Student: The target is a nucleotidyl transferase domain-containing protein from Chloroflexota: MIDSAVLLAAGRGKRQRPYTDVTPKPLLPVGGRPTLDYVLCAVRKAGVTRACLITHHLEEQIFAYVGDGARWGLSIRFAHQAALRGNGDALLSVPPDWRRAEPLLVAATDYVLEENALLELVQAHHRHPGAIVMSLKECPPEELTARSTVQVGPDGRVERIIEKPRPEEILSPYAASILFILPPPIWDYLARTPPSPRGEIEMQAAIDAMIRDGIPAFGVMQPAPREWTPPS

The starting design is an 81-residue minibinder: GYLVVVVIMAEDGITESYTDEDEDFANPANPPPGLPVTKFKVEVGGKEYMVFLASVSSTLTPEELKEKERKLLEKALKALE

Folding the sequences together gives this model.
């Protein structure tokens, strides 16, 4: 059972300016609903009971919209990410008592998720206890350098993940969405992860190190999630 | 209906959240985002906190809504003691 989620909601949304100058990216509407609403519904559908949202940019608007999470059947806390130094740094901003010996669901909050998207990850986790689980999508080659590249071996295990690869590093057409189930070793690996060339602590680098050290990892193929786009 | 939200942030950036709402606001589609937020500092037990307060109502008088705010804030601050 996965009862806890960490939701990454601290991003500035530079690509969505000027809209994100006044509205945090997770609250931009798709289909008349804030993007975050789709994520929170998927989190509850997965059987999660509590979540911690990692916040920074325009966070008071997120506080007011989300409250204590009761509208989604969740118990929600927030944790402020002091400096925007990558998604691994965001994960490390959780309350210290969240770094437990139990697996954790981690999701970005700028995805328009299908209702069962996170439940599918939990189901894969039940088939592979102790493993890393990640959502995989097929991407055009021109998009992979801005995302990730993931190598899946002949036995179906994920063998490698590289965040923002150079073109010569591309291993496959598959990328990982920021939708993971991470086993407890993630905390030790994040603590040892050096900054990337971009100066960020990347969760994907910690995950890759776990894989290289023999922790099993499995992908769940899912459609690329929709994201907010500006009105034409 | 009415909704009141209080979020208390400690110096380390970790928060506790409190919500008081009636049935009309139980639906995630209500209210829409963008409520005005009042932000102020308090001191409890020698520690400083930032408080974020937001509220909205379509049914309560301003006086009634302020009373809901007061009760929820009192509950939130008492939990810090």
């Amino acid at each position: 059972m996965i009862d806890s989620a960490v939701l990454l909601a601290a991003g500035r949304g530079k690509r969505q300016r000027p809209y994100t100058d006044v509205t945090p990216k997770p609250l931009l509407p798709v289909g008349g609903r804030p993007t975050l609403d789709y994520v929170l519904c998927a989190v509850r559908k997965a059987g999660v009971t509590r979540a911690c949202l990692i916040t920074h940019h325009l966070e008071e608007q997120i506080f007011a919209y989300v409250g204590d999470g009761a509208r989604w059947g969740l118990s929600i806390r927030f944790a402020h990410q002091a400096a925007l130094r990558g998604n691994g740094d965001a994960l490390l901003s959780v309350p210290p008592d969240w770094r437990r010996a139990e697996p954790l669901l981690v999701a970005a909050t700028d995805y328009v998720l299908e209702e069962n998207a996170l439940l599918e990850l939990v189901q894969a986790h039940h088939r592979h206890p102790g493993a890393i689980v990640m959502s995989l999508k097929e991407c055009p080659p021109e998009e992979l350098t801005a995302r990730s590249t993931v190598q899946v071996g002949p036995d179906g295990r994920v063998e490698r993940i590289i965040e923002k690869p150079r073109p010569e590093e591309i291993l496959s057409p598959y990328a990982a969405s920021i939708l993971f189930i991470l086993p407890p070793p993630i905390w030790d690996y994040l603590a040892r992860t050096p900054p990337s060339p971009r100066g960020e602590i990347e969760m994907q680098a910690a995950i890759d190190a776990m894989i290289r050290d023999g922790i099993p990892a499995f992908g769940v193929m899912q459609p690329a999630p929709r994201e907010w786009t500006p009105p034409s | 209906g009415y909704l009141v939200v209080v979020v208390i942030m400690a110096e380390d950036g970790i928060t506790e959240s409190y919500t008081d709402e009636d049935e009309d606001f139980a639906n995630p589609a209500n209210p829409p985002p963008g409520l005005p937020v009042t932000k102020f500092k308090v001191e409890v037990g020698g520690k400083e906190y930032m408080v974020f307060l937001a509220s909205v109502s379509s049914t309560l008088t301003p006086e009634e809504l302020k009373e809901k705010e007061r009760k929820l804030l009192e509950k939130a601050l008492k939990a810090l003691e």

Where do they meet?

Tutor: Every structure and binding effect here is computed, not measured. The binder's second strand pairs with a target strand through backbone hydrogen bonds to Phe78 and His80. Its sheet covers the target helix carrying Glu60 and Phe63, while a long loop reaches toward target Tyr65 and Arg71.

Student: In that binder loop, Pro31 only grazes target Tyr65 and Arg71. What does Pro31 to Val do?

Tutor: It is expected to help, and this variant becomes the incumbent, the design that further replacements build on. Valine rests against both residues, probably offering a better nonpolar surface to the ring and the arginine's stalk.

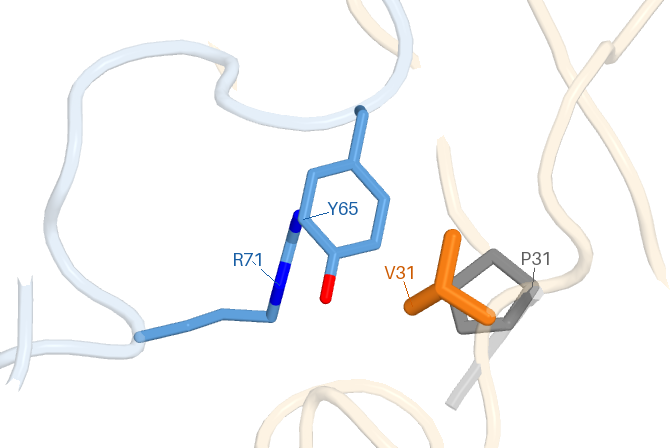
Pro31 to Val beside target Tyr65 and Arg71, with the old side chain gray, the new one orange and target residues blue. These views use one predicted model apiece and draw its polar contacts as dashes; the discussion ignores those that don't recur across predictions.

Student: Binder Met9 touches target Phe63 and His80, Pro28 touches Arg71 and Trp72, and Val31 touches Tyr65 and Arg71. What about Met9 to Thr, Pro28 to His and Val31 to Glu together?

Tutor: Predicted binding is far weaker, so the incumbent stays. The binder cannot be placed reliably. Making these nonpolar positions more polar may be the cause, but none can be singled out.

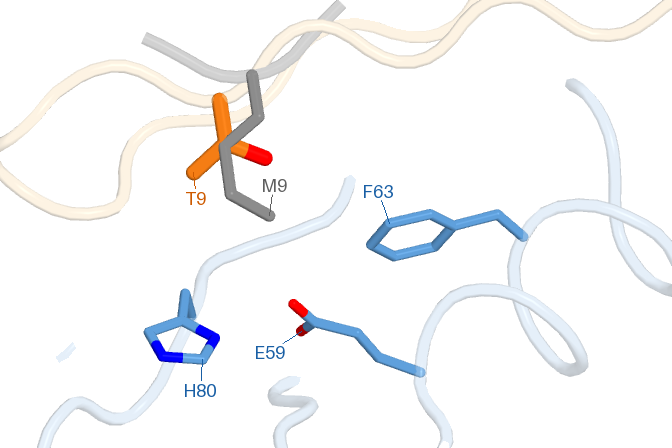
Met9 to Thr, with target Glu59, Phe63 and His80.

Student: Thr15, on the binder's pairing strand, hydrogen-bonds with target Arg77 and Phe78 and lies against the latter. How does Thr15 to Tyr fare?

Tutor: It scores far below the incumbent. Tyrosine keeps the backbone pairing, hydrogen-bonds to target Glu59 and touches Phe63, Phe78 and His80. However, binder Met9 loses Phe63 and His80, suggesting that the ring crowds out its neighbor.

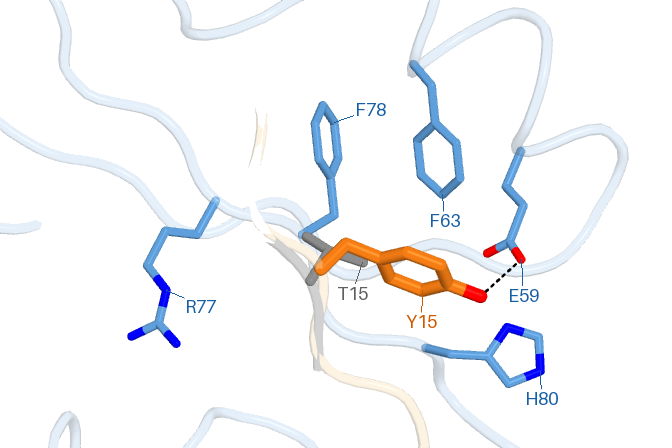
Thr15 to Tyr, with target Glu59, Phe63, Phe78 and His80.

Student: And Val5 to Thr, where the binder's first strand meets target Ala64 and Gly67?

Tutor: Predicted binding is about the same, so valine stays. Threonine keeps only Gly67, and binder Thr19 loses a hydrogen bond to target Asp68. Threonine's valine-like shape may explain the tolerance.

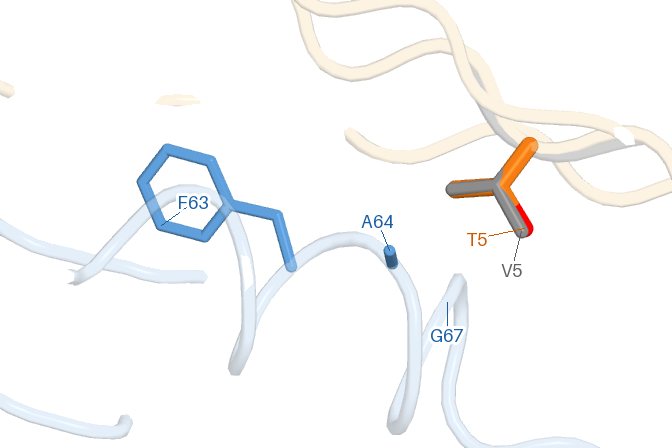
Val5 to Thr, with target Phe63, Ala64 and Gly67.

Student: Phe52, on the binder's fourth strand, sits against target Glu60 and Phe63. What happens with Phe52 to Met?

Tutor: It is expected to hurt badly and is dropped. Methionine reaches the same residues, but binder Val31 loses target Tyr65 and Arg71, while Pro33 gains target Pro34. A flexible chain probably supports this patch less well than a broad, rigid ring.

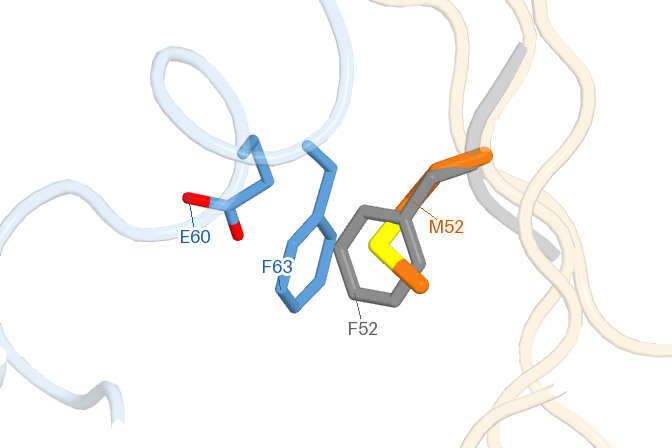
Phe52 to Met, with target Glu60 and Phe63.

Student: This round combines Ile14 to Trp, Glu21 to Phe and Pro28 to Leu. Binder Ile14 contacts target Ala79 and Pro95, Glu21 skims Arg71, and Pro28 meets Arg71 and Trp72.

Tutor: The variant scores about level with the incumbent, which stays. Tryptophan adds target Cys52, Arg77, Phe78 and Trp98, phenylalanine meets Ala70 and Arg71, and leucine keeps proline's partners. Losses elsewhere, including binder Val31's contact with target Tyr65, may offset the gains.

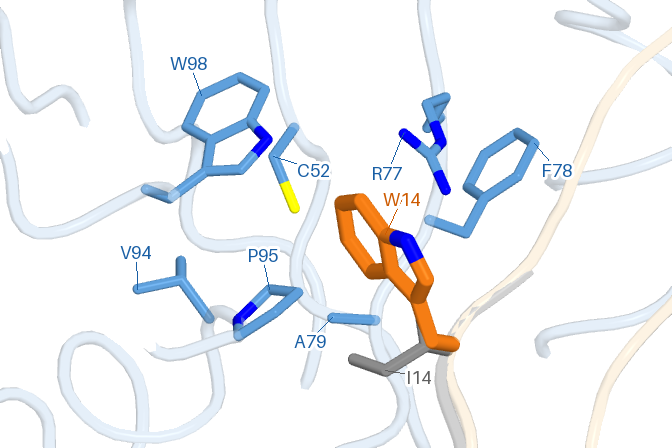
Ile14 to Trp, with target Cys52, Arg77, Ala79, Pro95 and Trp98.

Student: What of Val7 to Ser, Phe25 to Met and Leu35 to Tyr? Binder Val7 lies on target Phe63 and Phe78, while the loop's Phe25 and Leu35 just brush target Arg71 and Ala64, respectively.

Tutor: Predicted binding is stronger, and all three enter the incumbent. Tyrosine settles against target Ala64 and hydrogen-bonds to its backbone, serine keeps only Phe63, and methionine hardly reaches Arg71. Anchoring the loop through tyrosine is a plausible reason, but no variant isolates it.

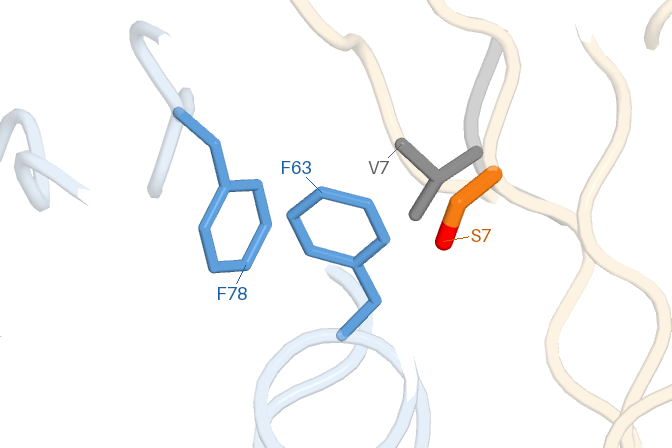
Val7 to Ser, with target Phe63 and Phe78.

Student: Binder Thr15 now touches target Phe63 and Phe78, still pairing with the latter's backbone. What about Thr15 to Val?

Tutor: The predicted effect is roughly neutral, so threonine remains. Valine preserves those contacts. Taken with the tyrosine result, this suggests that compact size matters more here than a hydroxyl.

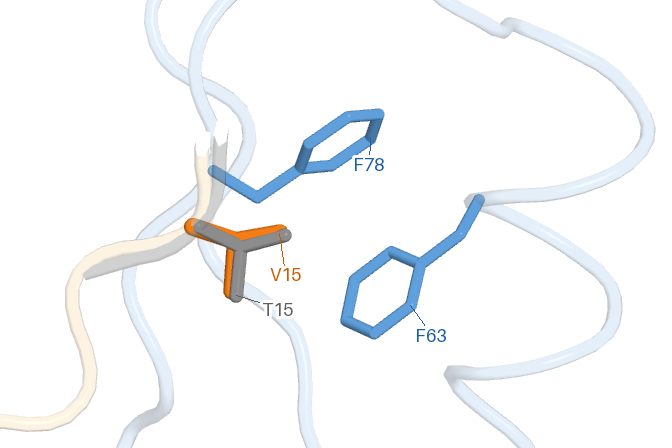
Thr15 to Val, with target Phe63 and Phe78.

Student: And Pro32 to Tyr, at a binder loop position in marginal contact with target Tyr65?

Tutor: It scores about the same and is not kept. The ring only skims target Gly32, probably burying too little surface to matter.

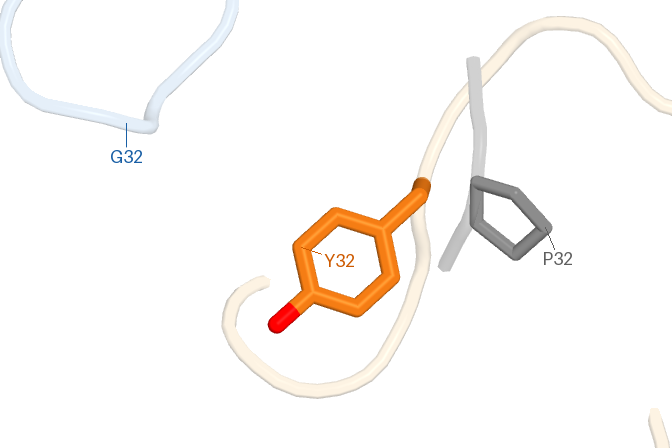
Pro32 to Tyr, with target Gly32.

Student: Next come Leu3 to Val, Glu21 to Gly and Pro28 to Ile. Binder Leu3 grazes target Ala64 and Arg71, Glu21 now forms a salt bridge with Arg71, and Pro28 rests on Arg71 and Trp72.

Tutor: This is expected to be a far weaker binder, and the incumbent stands. It docks differently, with valine on target Pro18 and neither glycine nor isoleucine in steady contact. Losing the hold around Arg71, or loosening a strand with glycine, could be responsible.

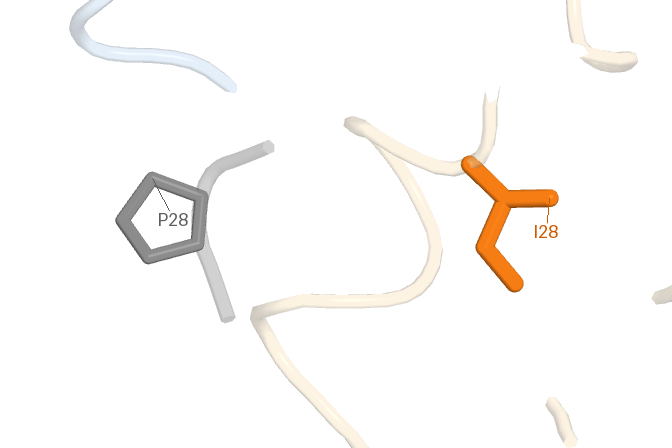
Pro28 to Ile, with the old binder laid onto the new pose and no target residue near enough to draw.

Student: In the incumbent's loop, Pro33 contacts target Leu27 and Pro34. What does Pro33 to Ile do?

Tutor: The predicted effect is positive, and the replacement is kept. Isoleucine holds both partners and also reaches target Tyr65, while binder Met25 gains a backbone hydrogen bond to target Arg71. The larger hydrophobic side chain likely fills this patch better.

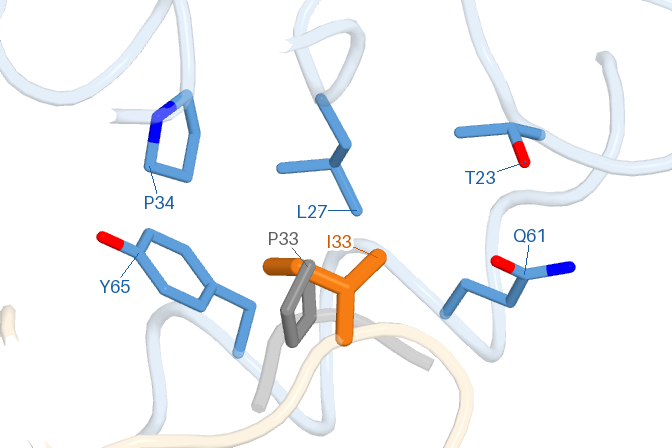
Pro33 to Ile, with target Leu27, Pro34 and Tyr65.

Student: How about Ser17 to Gln, where the binder's second strand lies over target Gly67?

Tutor: Predicted binding hardly changes, so serine stays. Glutamine hydrogen-bonds to the backbones of target Phe63 and Gly67 and touches Asp68 and Phe78. Those bonds may only repay the cost of shedding water and fixing a long side chain in place.

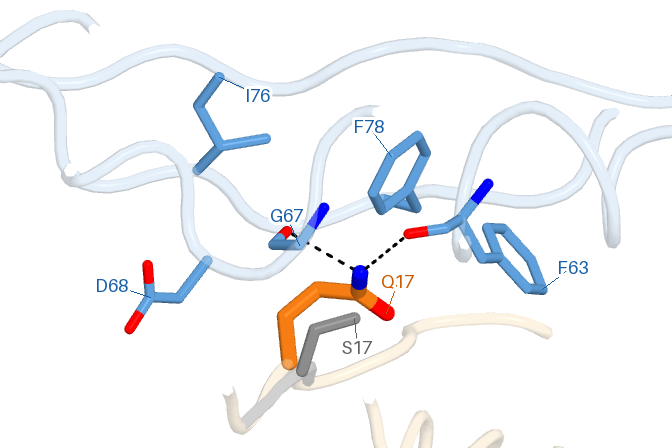
Ser17 to Gln, with target Phe63, Gly67, Asp68 and Phe78.

Student: Consider Leu3 to Phe, Pro28 to Trp and Gly34 to Asn. Binder Leu3 lightly touches target Ala64 and Arg71, Pro28 sits on Arg71 and Trp72, and Gly34 brushes Gln61.

Tutor: The combination scores below the incumbent and is set aside. Asparagine hydrogen-bonds to target Thr23, but phenylalanine makes only glancing contacts and tryptophan finds no stable partner. Binder Glu21 and Met25 lose their bonds to target Arg71. Tryptophan may be too bulky, though its part cannot be separated from the others.

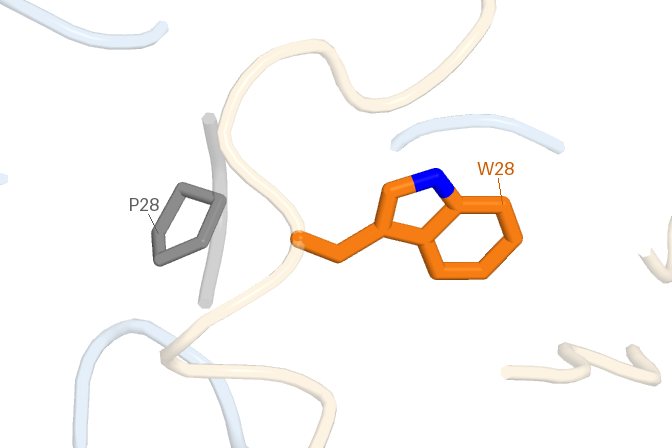
Pro28 to Trp, with the old binder laid onto the new pose and no target residue near enough to draw.

Student: Ala54, on the binder's fourth strand, touches target Ala64. What follows from Ala54 to Asp?

Tutor: The predicted effect is strongly negative, so alanine stays. Aspartate still meets Ala64, but the binder shifts, losing its salt bridge and backbone hydrogen bond to target Arg71. Pressing a charge against a nonpolar methyl group is the likely problem.

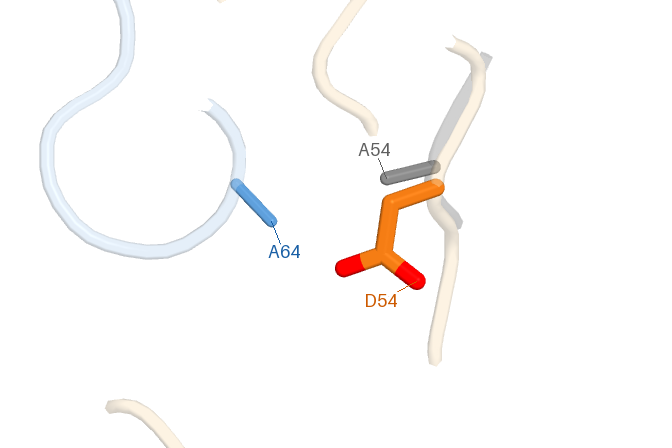
Ala54 to Asp, with target Ala64.

Student: And Ala26 to Leu, in the binder loop at the fringe of target Arg71?

Tutor: It is expected to make little difference, and the incumbent remains. Leucine also just grazes Arg71, so its extra bulk apparently goes unused.

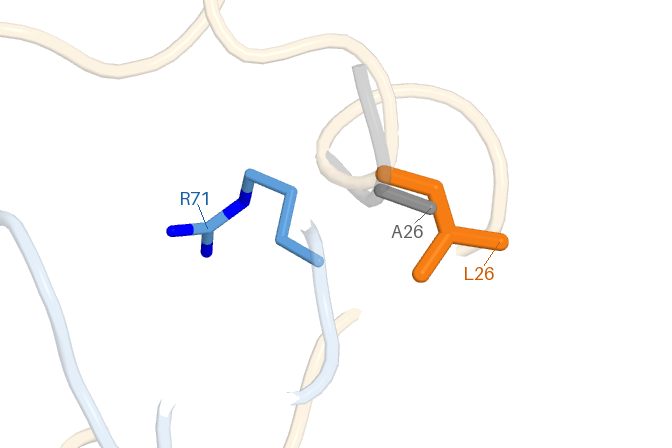
Ala26 to Leu, with target Arg71.

Student: Which design comes out best overall?

Tutor: The one carrying Val7 to Ser, Phe25 to Met, Pro31 to Val, Pro33 to Ile and Leu35 to Tyr: GYLVVVSIMAEDGITESYTDEDEDMANPANVPIGYPVTKFKVEVGGKEYMVFLASVSSTLTPEELKEKERKLLEKALKALE

Its predicted binding is far stronger than the starting design's, and its interface is modelled with confidence.

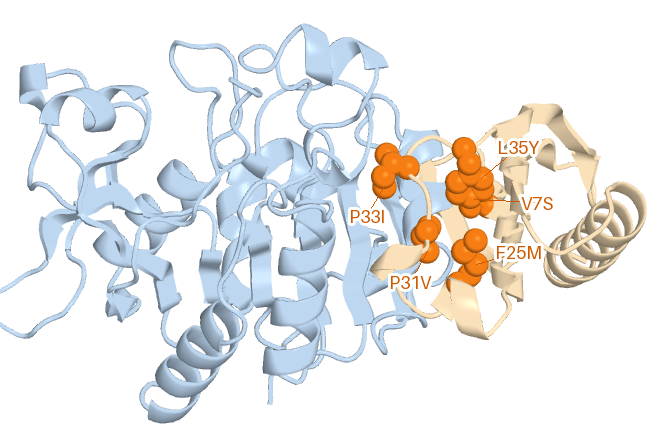
The whole final complex, with the target pale blue, the binder pale orange and side chains that differ from the start as orange spheres.

Student: So what does this target want from a binder?

Tutor: The predictions favor a strand that pairs with target Phe78 and His80 through binder positions 15 and 13, with compact threonine or valine at 15. On the sheet, they favor aromatic Phe52 against target Phe63 and small, uncharged Ala54 against target Ala64.

In the binder loop, they favor branched hydrophobic Val31 and Ile33 around target Tyr65. Binder Tyr35 on target Ala64, and binder Glu21 and Pro28 on target Arg71, also look useful. That evidence comes only from combined replacements, however, and one neutral round changes both Glu21 and Pro28.

They argue against a bulky ring at binder position 15, a flexible chain at 52 and a negative charge at 54. Extra contacts alone, as at 14 and 17, do not ensure stronger predicted binding.